Fitting a minibinder to a Kineosporia SRPBCC protein

How does a small helical protein hold on to a surface where greasy side chains, bare glycines and charges lie side by side? That is the problem posed by a helix and its neighboring loops on our target, an SRPBCC domain-containing protein from Kineosporia.

Here is the target: MSGVRHHTFTVSRELDAPPETVFRVFAEDELRRIWFKLPGRGAQYSFDFRIGGEEHHESTFTQLDGPDEHVVNRGHWIDIVPQRRMVQHYGTAISGVRMWTALLTVELYELPEGNGTLLDWTEQVAFLNYRGDGGIDLQHLRGATGLRLNGLAKAVAAS

And here is our starting binder, 63 residues long: REEELEEAAREVAARAKREGMSEEEAYDALEDAVDDILGDDEDDDDFLYAAMGQFIYFLNEDQ

In silico complex, binder last:
């Protein structure tokens, strides 16, 4: 196992709220905590939503059929354009092993003829450690992102 | 509880393959199945991600 595996993916959601409302669920810590969750127990979150703000997220994940994994996510905001764009660089370690680093870009577009938003969640990922050819690792990350965005949609609806 | 979640993950993965579900449809189905098992407990998210790990395993276990 020697090469870094590079992938780019986008998960999109159409939300029944204007970009201002969607932006708030990122910007307000109380709302962010409703939907932004790492897997596992005893999760701890530190959010600092500003350009240059550092974030730290940590949890102990208990697999249904496997050993516990300690997940640490750490990143910082590179760019924030209210109601339009948010850019973060982050990395994730599992049980002390750096697994991937990514550039996250979230874009918000007004949907025509309504108060809806198209949210595009794009990650440009470098997998540093992975299983096999890295396909399973990508599938886990993309799947977790999709589930997290389902939670975001619920948080937006409840706002 | 863990056995029910593993069974649900297996069943949803089999259905997703059989019906040719999109990724979004498959994860929505998994979330629904997990919610049915756990109810409206606010702690479901931890188990949802654990079930996702098994779900991905079952999606890939054949060819």
């Amino acid at each position: 196992m020697s090469g870094v595996r590079h992938h780019t993916f986008t998960v999109s959601r159409e939300l029944d709220a204007p970009p201002e409302t969607v932006f708030r669920v990122f910007a307000e810590d109380e709302l962010r905590r409703i939907w932004f969750k790492l897997p596992g127990r005893g999760a701890q979150y530190s959010f600092d939503f500003r350009i240059g703000g550092e974030e730290h997220h940590e949890s102990t994940f208990t697999q249904l059929d496997g050993p516990d994994e300690h997940v640490v996510n750490r990143g910082h905001w590179i760019d924030i354009v209210p109601q339009r764009r948010m850019v973060q660089h982050y990395g994730t370690a599992i049980s002390g092993v750096r697994m991937w680093t990514a550039l996250l870009t979230v874009e918000l577009y007004e949907l025509p003829e309504g108060n809806g938003t198209l949210l595009d969640w794009t990650e440009q990922v470098a997998f540093l450690n992975y299983r096999g050819d890295g396909g399973i690792d990508l599938q886990h990350l993309r799947g977790a992102t999709g589930l997290r965005l389902n939670g975001l949609a619920k948080a937006v609806a409840a706002s | 509880r863990e056995e029910e979640l593993e069974e649900a993950a297996r069943e949803v993965a089999a259905r997703a393959k059989r019906e040719g579900m999109s990724e979004e449809e498959a994860y929505d189905a998994l979330e629904d199945a997990v919610d049915d098992i756990l109810g409206d407990d606010e702690d479901d998210d931890d188990f949802l991600y654990a079930a996702m790990g098994q779900f991905i395993y079952f999606l890939n276990e054949d060819q």

All the structures and outcomes that follow are computed, and none has been tested at the bench. Each step mutates the parent sequence, meaning the best binder so far.

We begin with p.Glu23Lys/p.Ile56Thr, and predicted binding stays about level. The binder, however, sits differently. Position 23 trades a salt bridge with target Arg142 for contacts with target Leu64 and Asp65, while position 56 moves from target Gln139 and His140 to Phe61. The rearrangement brings no advantage, so we keep the parent sequence.

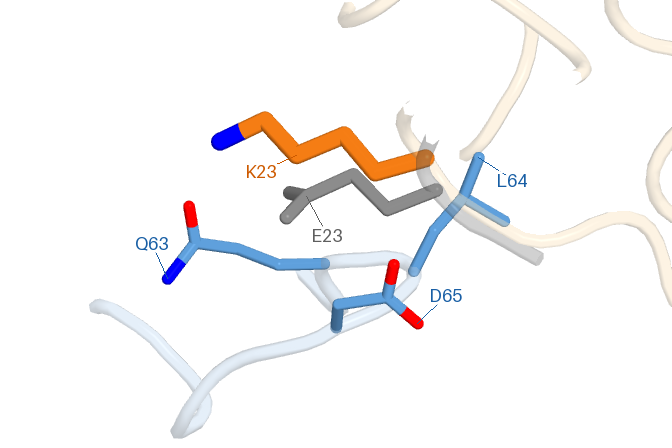
Here is p.Glu23Lys near target Gln63, Leu64 and Asp65, with the old binder laid onto the new pose, the old side chain gray, the new one orange and target residues blue. Here and below, any dashes link polar atoms that lie close in one sampled model; the text counts only contacts that most of the models share.

With p.Met52Tyr/p.Asn60Tyr, computed binding goes down sharply. Binder Met52 ordinarily rests against target His140, Gly143, Ala144 and Leu147, and binder Asn60 hydrogen-bonds to target Gln139. Two rings may be too bulky against this helix, but the mutant has no reliable placement to inspect.

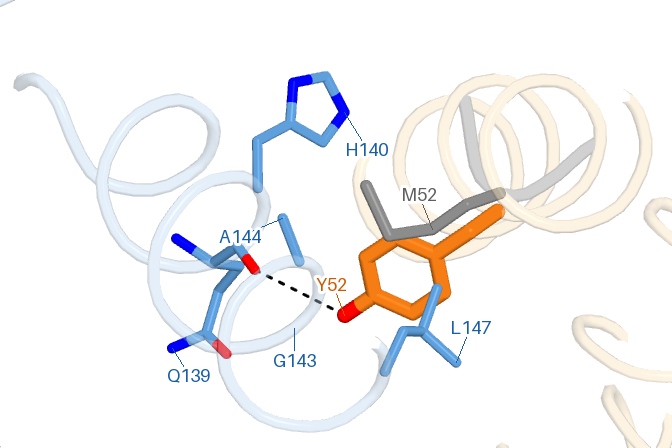
The mutation p.Met52Tyr is shown with target His140, Gly143, Ala144 and Leu147.

Next, p.Glu6Gln/p.Glu42Gln makes little difference in silico. Both glutamates are peripheral, grazing target Leu64 and Lys37 respectively, which may be why neutralizing them matters so little. Neither mutation is kept.

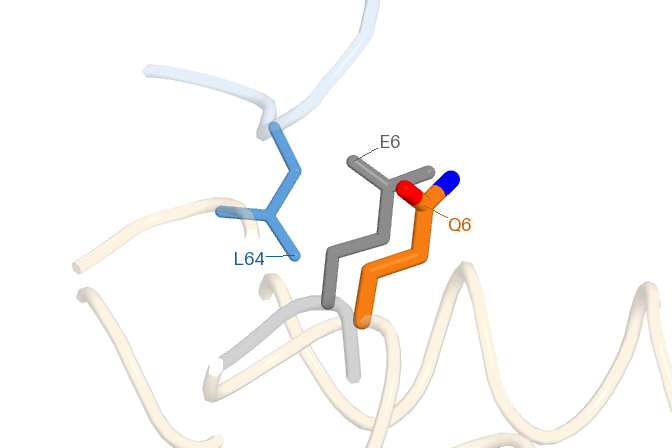
We see p.Glu6Gln beside target Leu64.

The pair p.Glu2Leu/p.Glu23Thr is predicted to bind worse. Position 2 leaves target Leu64, and position 23 leaves target Arg142 to hydrogen-bond with Asp65 in a different pose. Both variants lacking binder Glu23 relocate, suggesting that its salt bridge helps set the orientation.

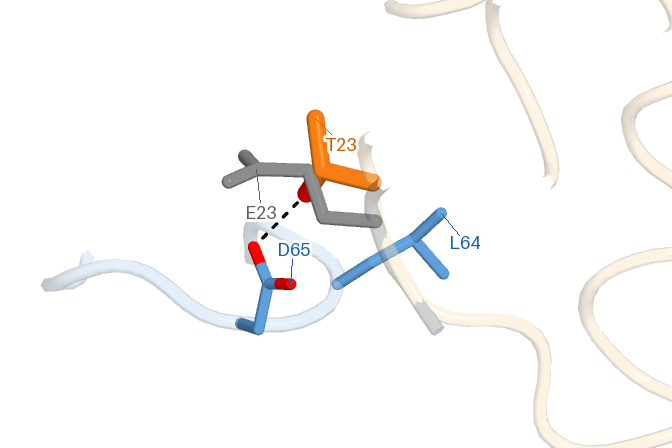
This is p.Glu23Thr near target Leu64 and Asp65, with the old binder laid onto the new pose.

With p.Glu24Gln/p.Met52Leu, predicted binding is stronger. Binder Leu52 retains the packing against target His140, Ala144 and Leu147, while position 24 still only brushes target Arg13. Nearby, binder Tyr27 gives up target Leu147 and gains a hydrogen bond to the backbone of Gln139. Leucine may fill the space with less flexibility than methionine, though we cannot separate the two mutations. Both enter the parent sequence.

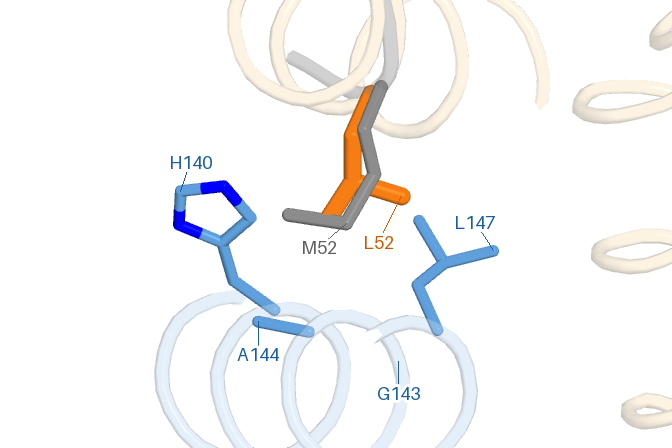
Target His140, Gly143, Ala144 and Leu147 are drawn around p.Met52Leu.

Now take p.Glu2Asp/p.Tyr49Val, which underperforms in silico. Binder Asp2 still meets target Leu64. At position 49, valine keeps target Pro39 and Phe61 but loses Ala144 and Leu147. It is probably too short to span the loops and the helix as tyrosine does.

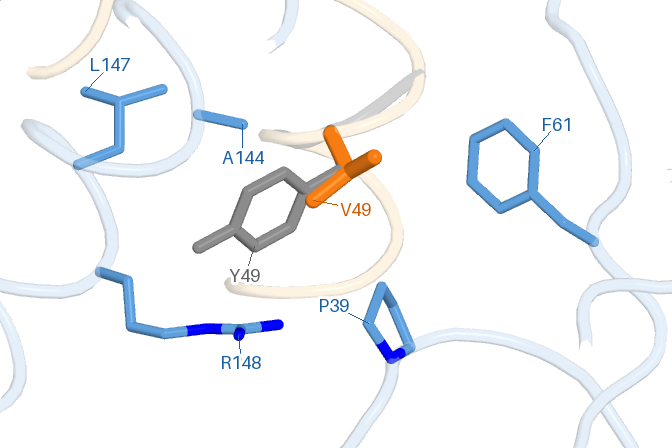
Here p.Tyr49Val appears with target Pro39, Phe61, Ala144 and Leu147.

For p.Tyr49Phe/p.Leu59Val, the modelled interface deteriorates. The binder shifts, carrying its Phe49 to target Ile136 and Gln139 and leaving its Val59 at the fringe of target Thr62 and Leu64. The tyrosine hydroxyl may matter, but the contacts do not explain the move.

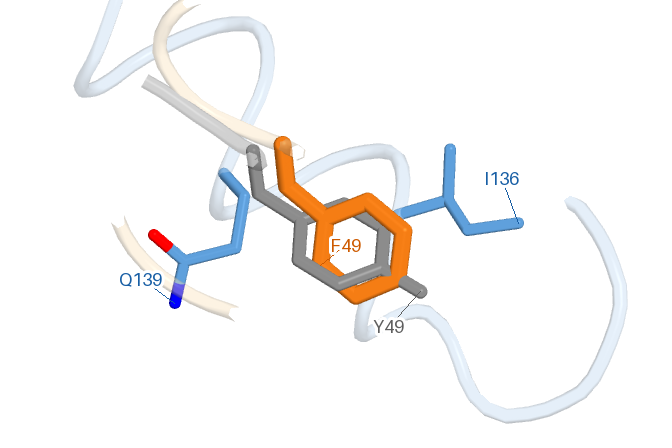
The old binder is laid onto the new pose to show p.Tyr49Phe with target Ile136 and Gln139.

When we try p.Ala50Phe/p.Ile56Leu, predicted binding is much weaker, and no dependable pose emerges. Binder Ala50 normally tucks against target Phe61 and Leu64, where a phenyl ring may lack room.

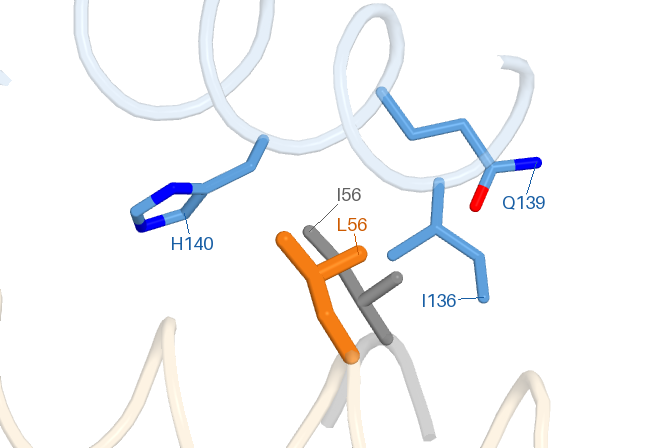
The mutation p.Ile56Leu is drawn with target Ile136, Gln139 and His140.

On its own, p.Ile56Leu sends computed binding down, though less steeply. Leucine keeps target Gln139 and His140 and adds Ile136, but binder Asn60 loses its own contact with that residue. Isoleucine's branching seems to suit this spot better, and the milder loss implicates binder Phe50 in the previous step.

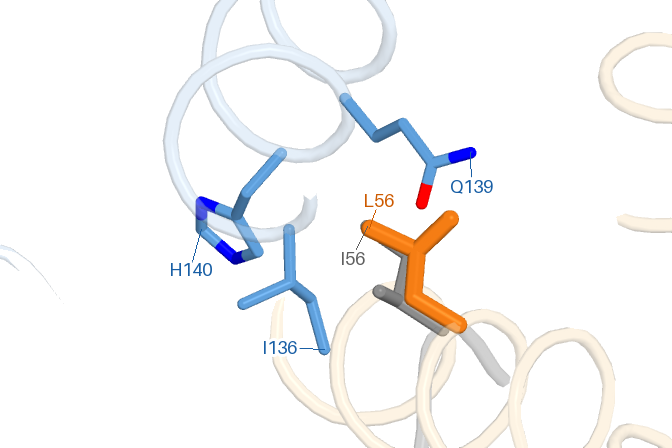
This view shows p.Ile56Leu beside target Ile136, Gln139 and His140.

The single mutant p.Gln54His is predicted to bind worse. Histidine lies against target Leu64 as glutamine does, but binder Leu5 loses its hold there. Perhaps the rigid ring disturbs the side chains sharing that leucine.

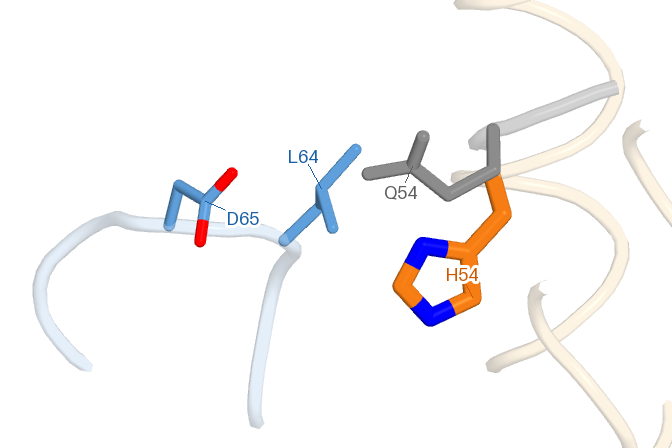
We see p.Gln54His with target Leu64 and Asp65.

With p.Glu6His/p.Leu59Met, computed binding is essentially unchanged. Binder His6 only skims target Leu64 and Asp65, and binder Met59 finds no lasting partner. Elsewhere, binder Leu52 gains target Gly143, while binder Tyr49 and Gln54 lose target Leu147 and Leu64 respectively. The parent sequence stands.

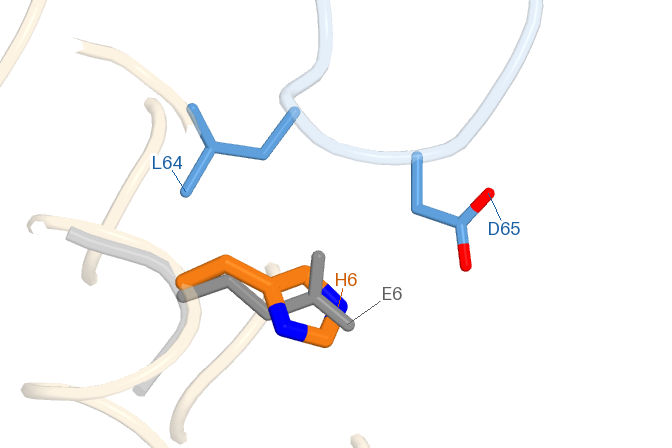
Target Leu64 and Asp65 are shown beside p.Glu6His.

Then comes p.Glu6Ile/p.Gln54Lys, and the modelled interface improves. Where glutamate is marginal, binder Ile6 settles against target Leu64 and Asp65. Binder Lys54 keeps the contact with that leucine and adds a salt bridge to that aspartate. A loop that is both greasy and acidic plausibly welcomes more hydrocarbon and a positive charge, although neither mutation can claim the gain alone. We carry both forward.

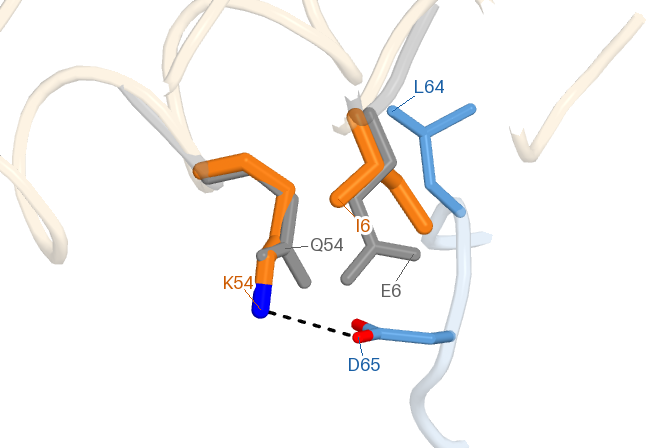
Here are p.Glu6Ile/p.Gln54Lys with target Leu64 and Asp65.

Predicted binding is weaker for p.Leu5Phe/p.Ala50Leu. Position 5 loses target Leu64, and position 50 switches from it to target Phe61, which binder Tyr49 no longer touches. Binder Ile6 and Lys54 also stop packing against target Asp65. The extra bulk seems to unsettle the whole cluster.

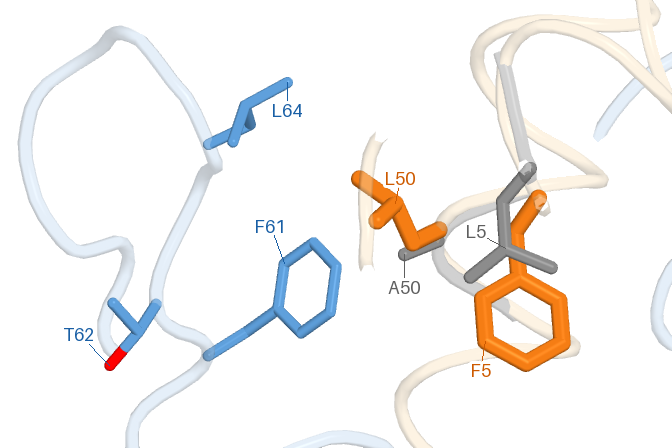
The mutations p.Leu5Phe/p.Ala50Leu appear with target Phe61, Thr62 and Leu64.

The pair p.Tyr27Gln/p.Asp46Val roughly ties with the parent sequence in silico. Hydrogen bonds to the target backbone at Gln139 and Gly40 disappear. In exchange, binder Gln27 meets target Leu147, binder Val46 lies against target Gly40 and Arg41, and binder Asp45 forms a salt bridge with target Lys37. Gains and losses apparently cancel, and we keep neither mutation.

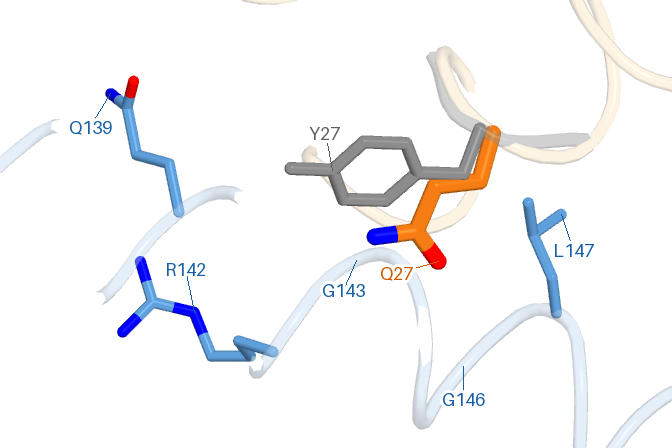
This is p.Tyr27Gln with target Gln139, Gly143, Gly146 and Leu147.

With p.Ile6Glu/p.Ala50Trp, computed binding goes down. The tryptophan spreads over target Phe61, Gln63, Leu64 and Asp65, even hydrogen-bonding to the aspartate. But binder Leu5 and Lys54 lose packing on this loop, and binder Glu6 brings a like charge close to target Asp65. Crowding, repulsion or both could be responsible.

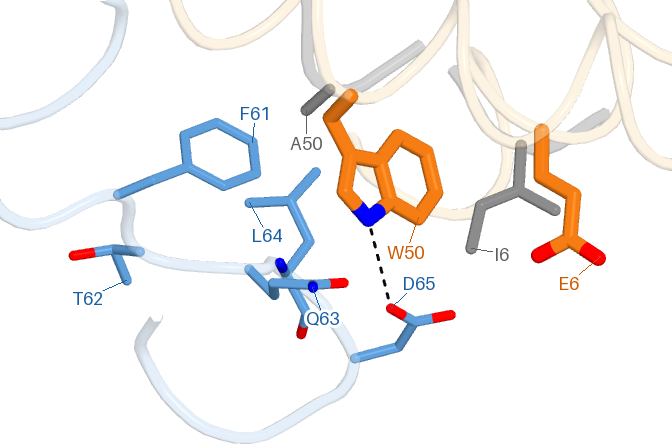
We see p.Ile6Glu/p.Ala50Trp along the target stretch from Phe61 to Asp65.

The single mutant p.Tyr27Leu outperforms the parent sequence in silico. Leucine gives up the hydrogen bond to the backbone of target Gln139, keeps Gly143, and adds Gly146 and Leu147. Glycines leave a helix surface open, and a compact nonpolar side chain probably nestles there more closely. Binder Gln24 also gains a hydrogen bond to target Asn150 and binder Leu52 reaches target Gly143, although binder Glu31 loses target Leu147. We keep the mutation.

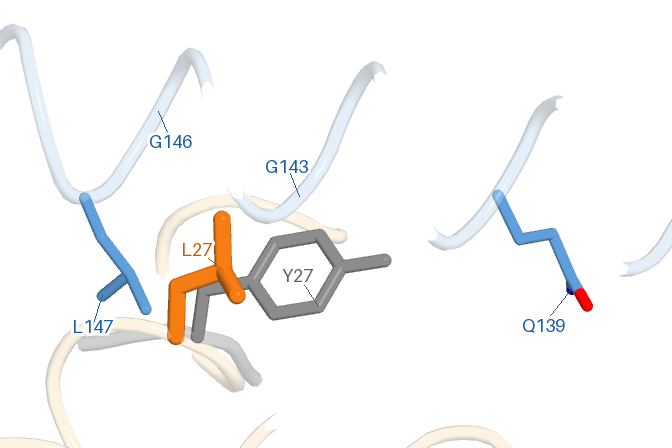
Here p.Tyr27Leu is drawn with target Gln139, Gly143, Gly146 and Leu147.

Our best design is therefore p.Glu6Ile/p.Glu24Gln/p.Tyr27Leu/p.Met52Leu/p.Gln54Lys. It is predicted to bind far better than the starting binder, with a confidently modelled interface.

Its sequence is: REEELIEAAREVAARAKREGMSEQEALDALEDAVDDILGDDEDDDDFLYAALGKFIYFLNEDQ

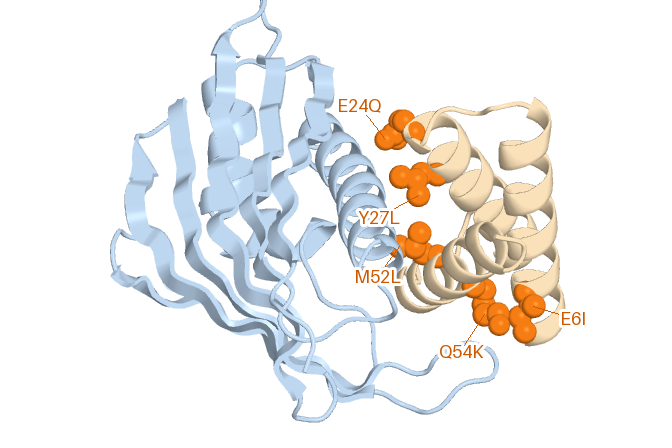
The whole complex shows the target in pale blue and the binder in pale orange, with side chains that differ from the start as orange spheres.

So what does this target want? Along the target helix from His140 to Leu147, the predictions favor medium-sized aliphatic side chains: leucine at binder positions 27 and 52, and isoleucine at 56. Binder Tyr49 links that helix to target Pro39 and Phe61. Around target Leu64 and Asp65, they favor binder Leu5 and Ile6, a small Ala50 and a positive Lys54.

Polar contacts complete the modelled interface. Binder Glu23 and Glu31 pair with target Arg142 and Lys154, binder Gln24 and Asp28 hydrogen-bond to target Asn150, and binder Asn60 does the same with target Gln139.

As for what to avoid, the predictions argue directly against histidine at binder position 54 and leucine at 56. From paired mutations, and so less firmly, they discourage bulk at 5 and 50, tyrosines at 52 and 60, replacing binder Tyr49, and placing an acid beside target Asp65.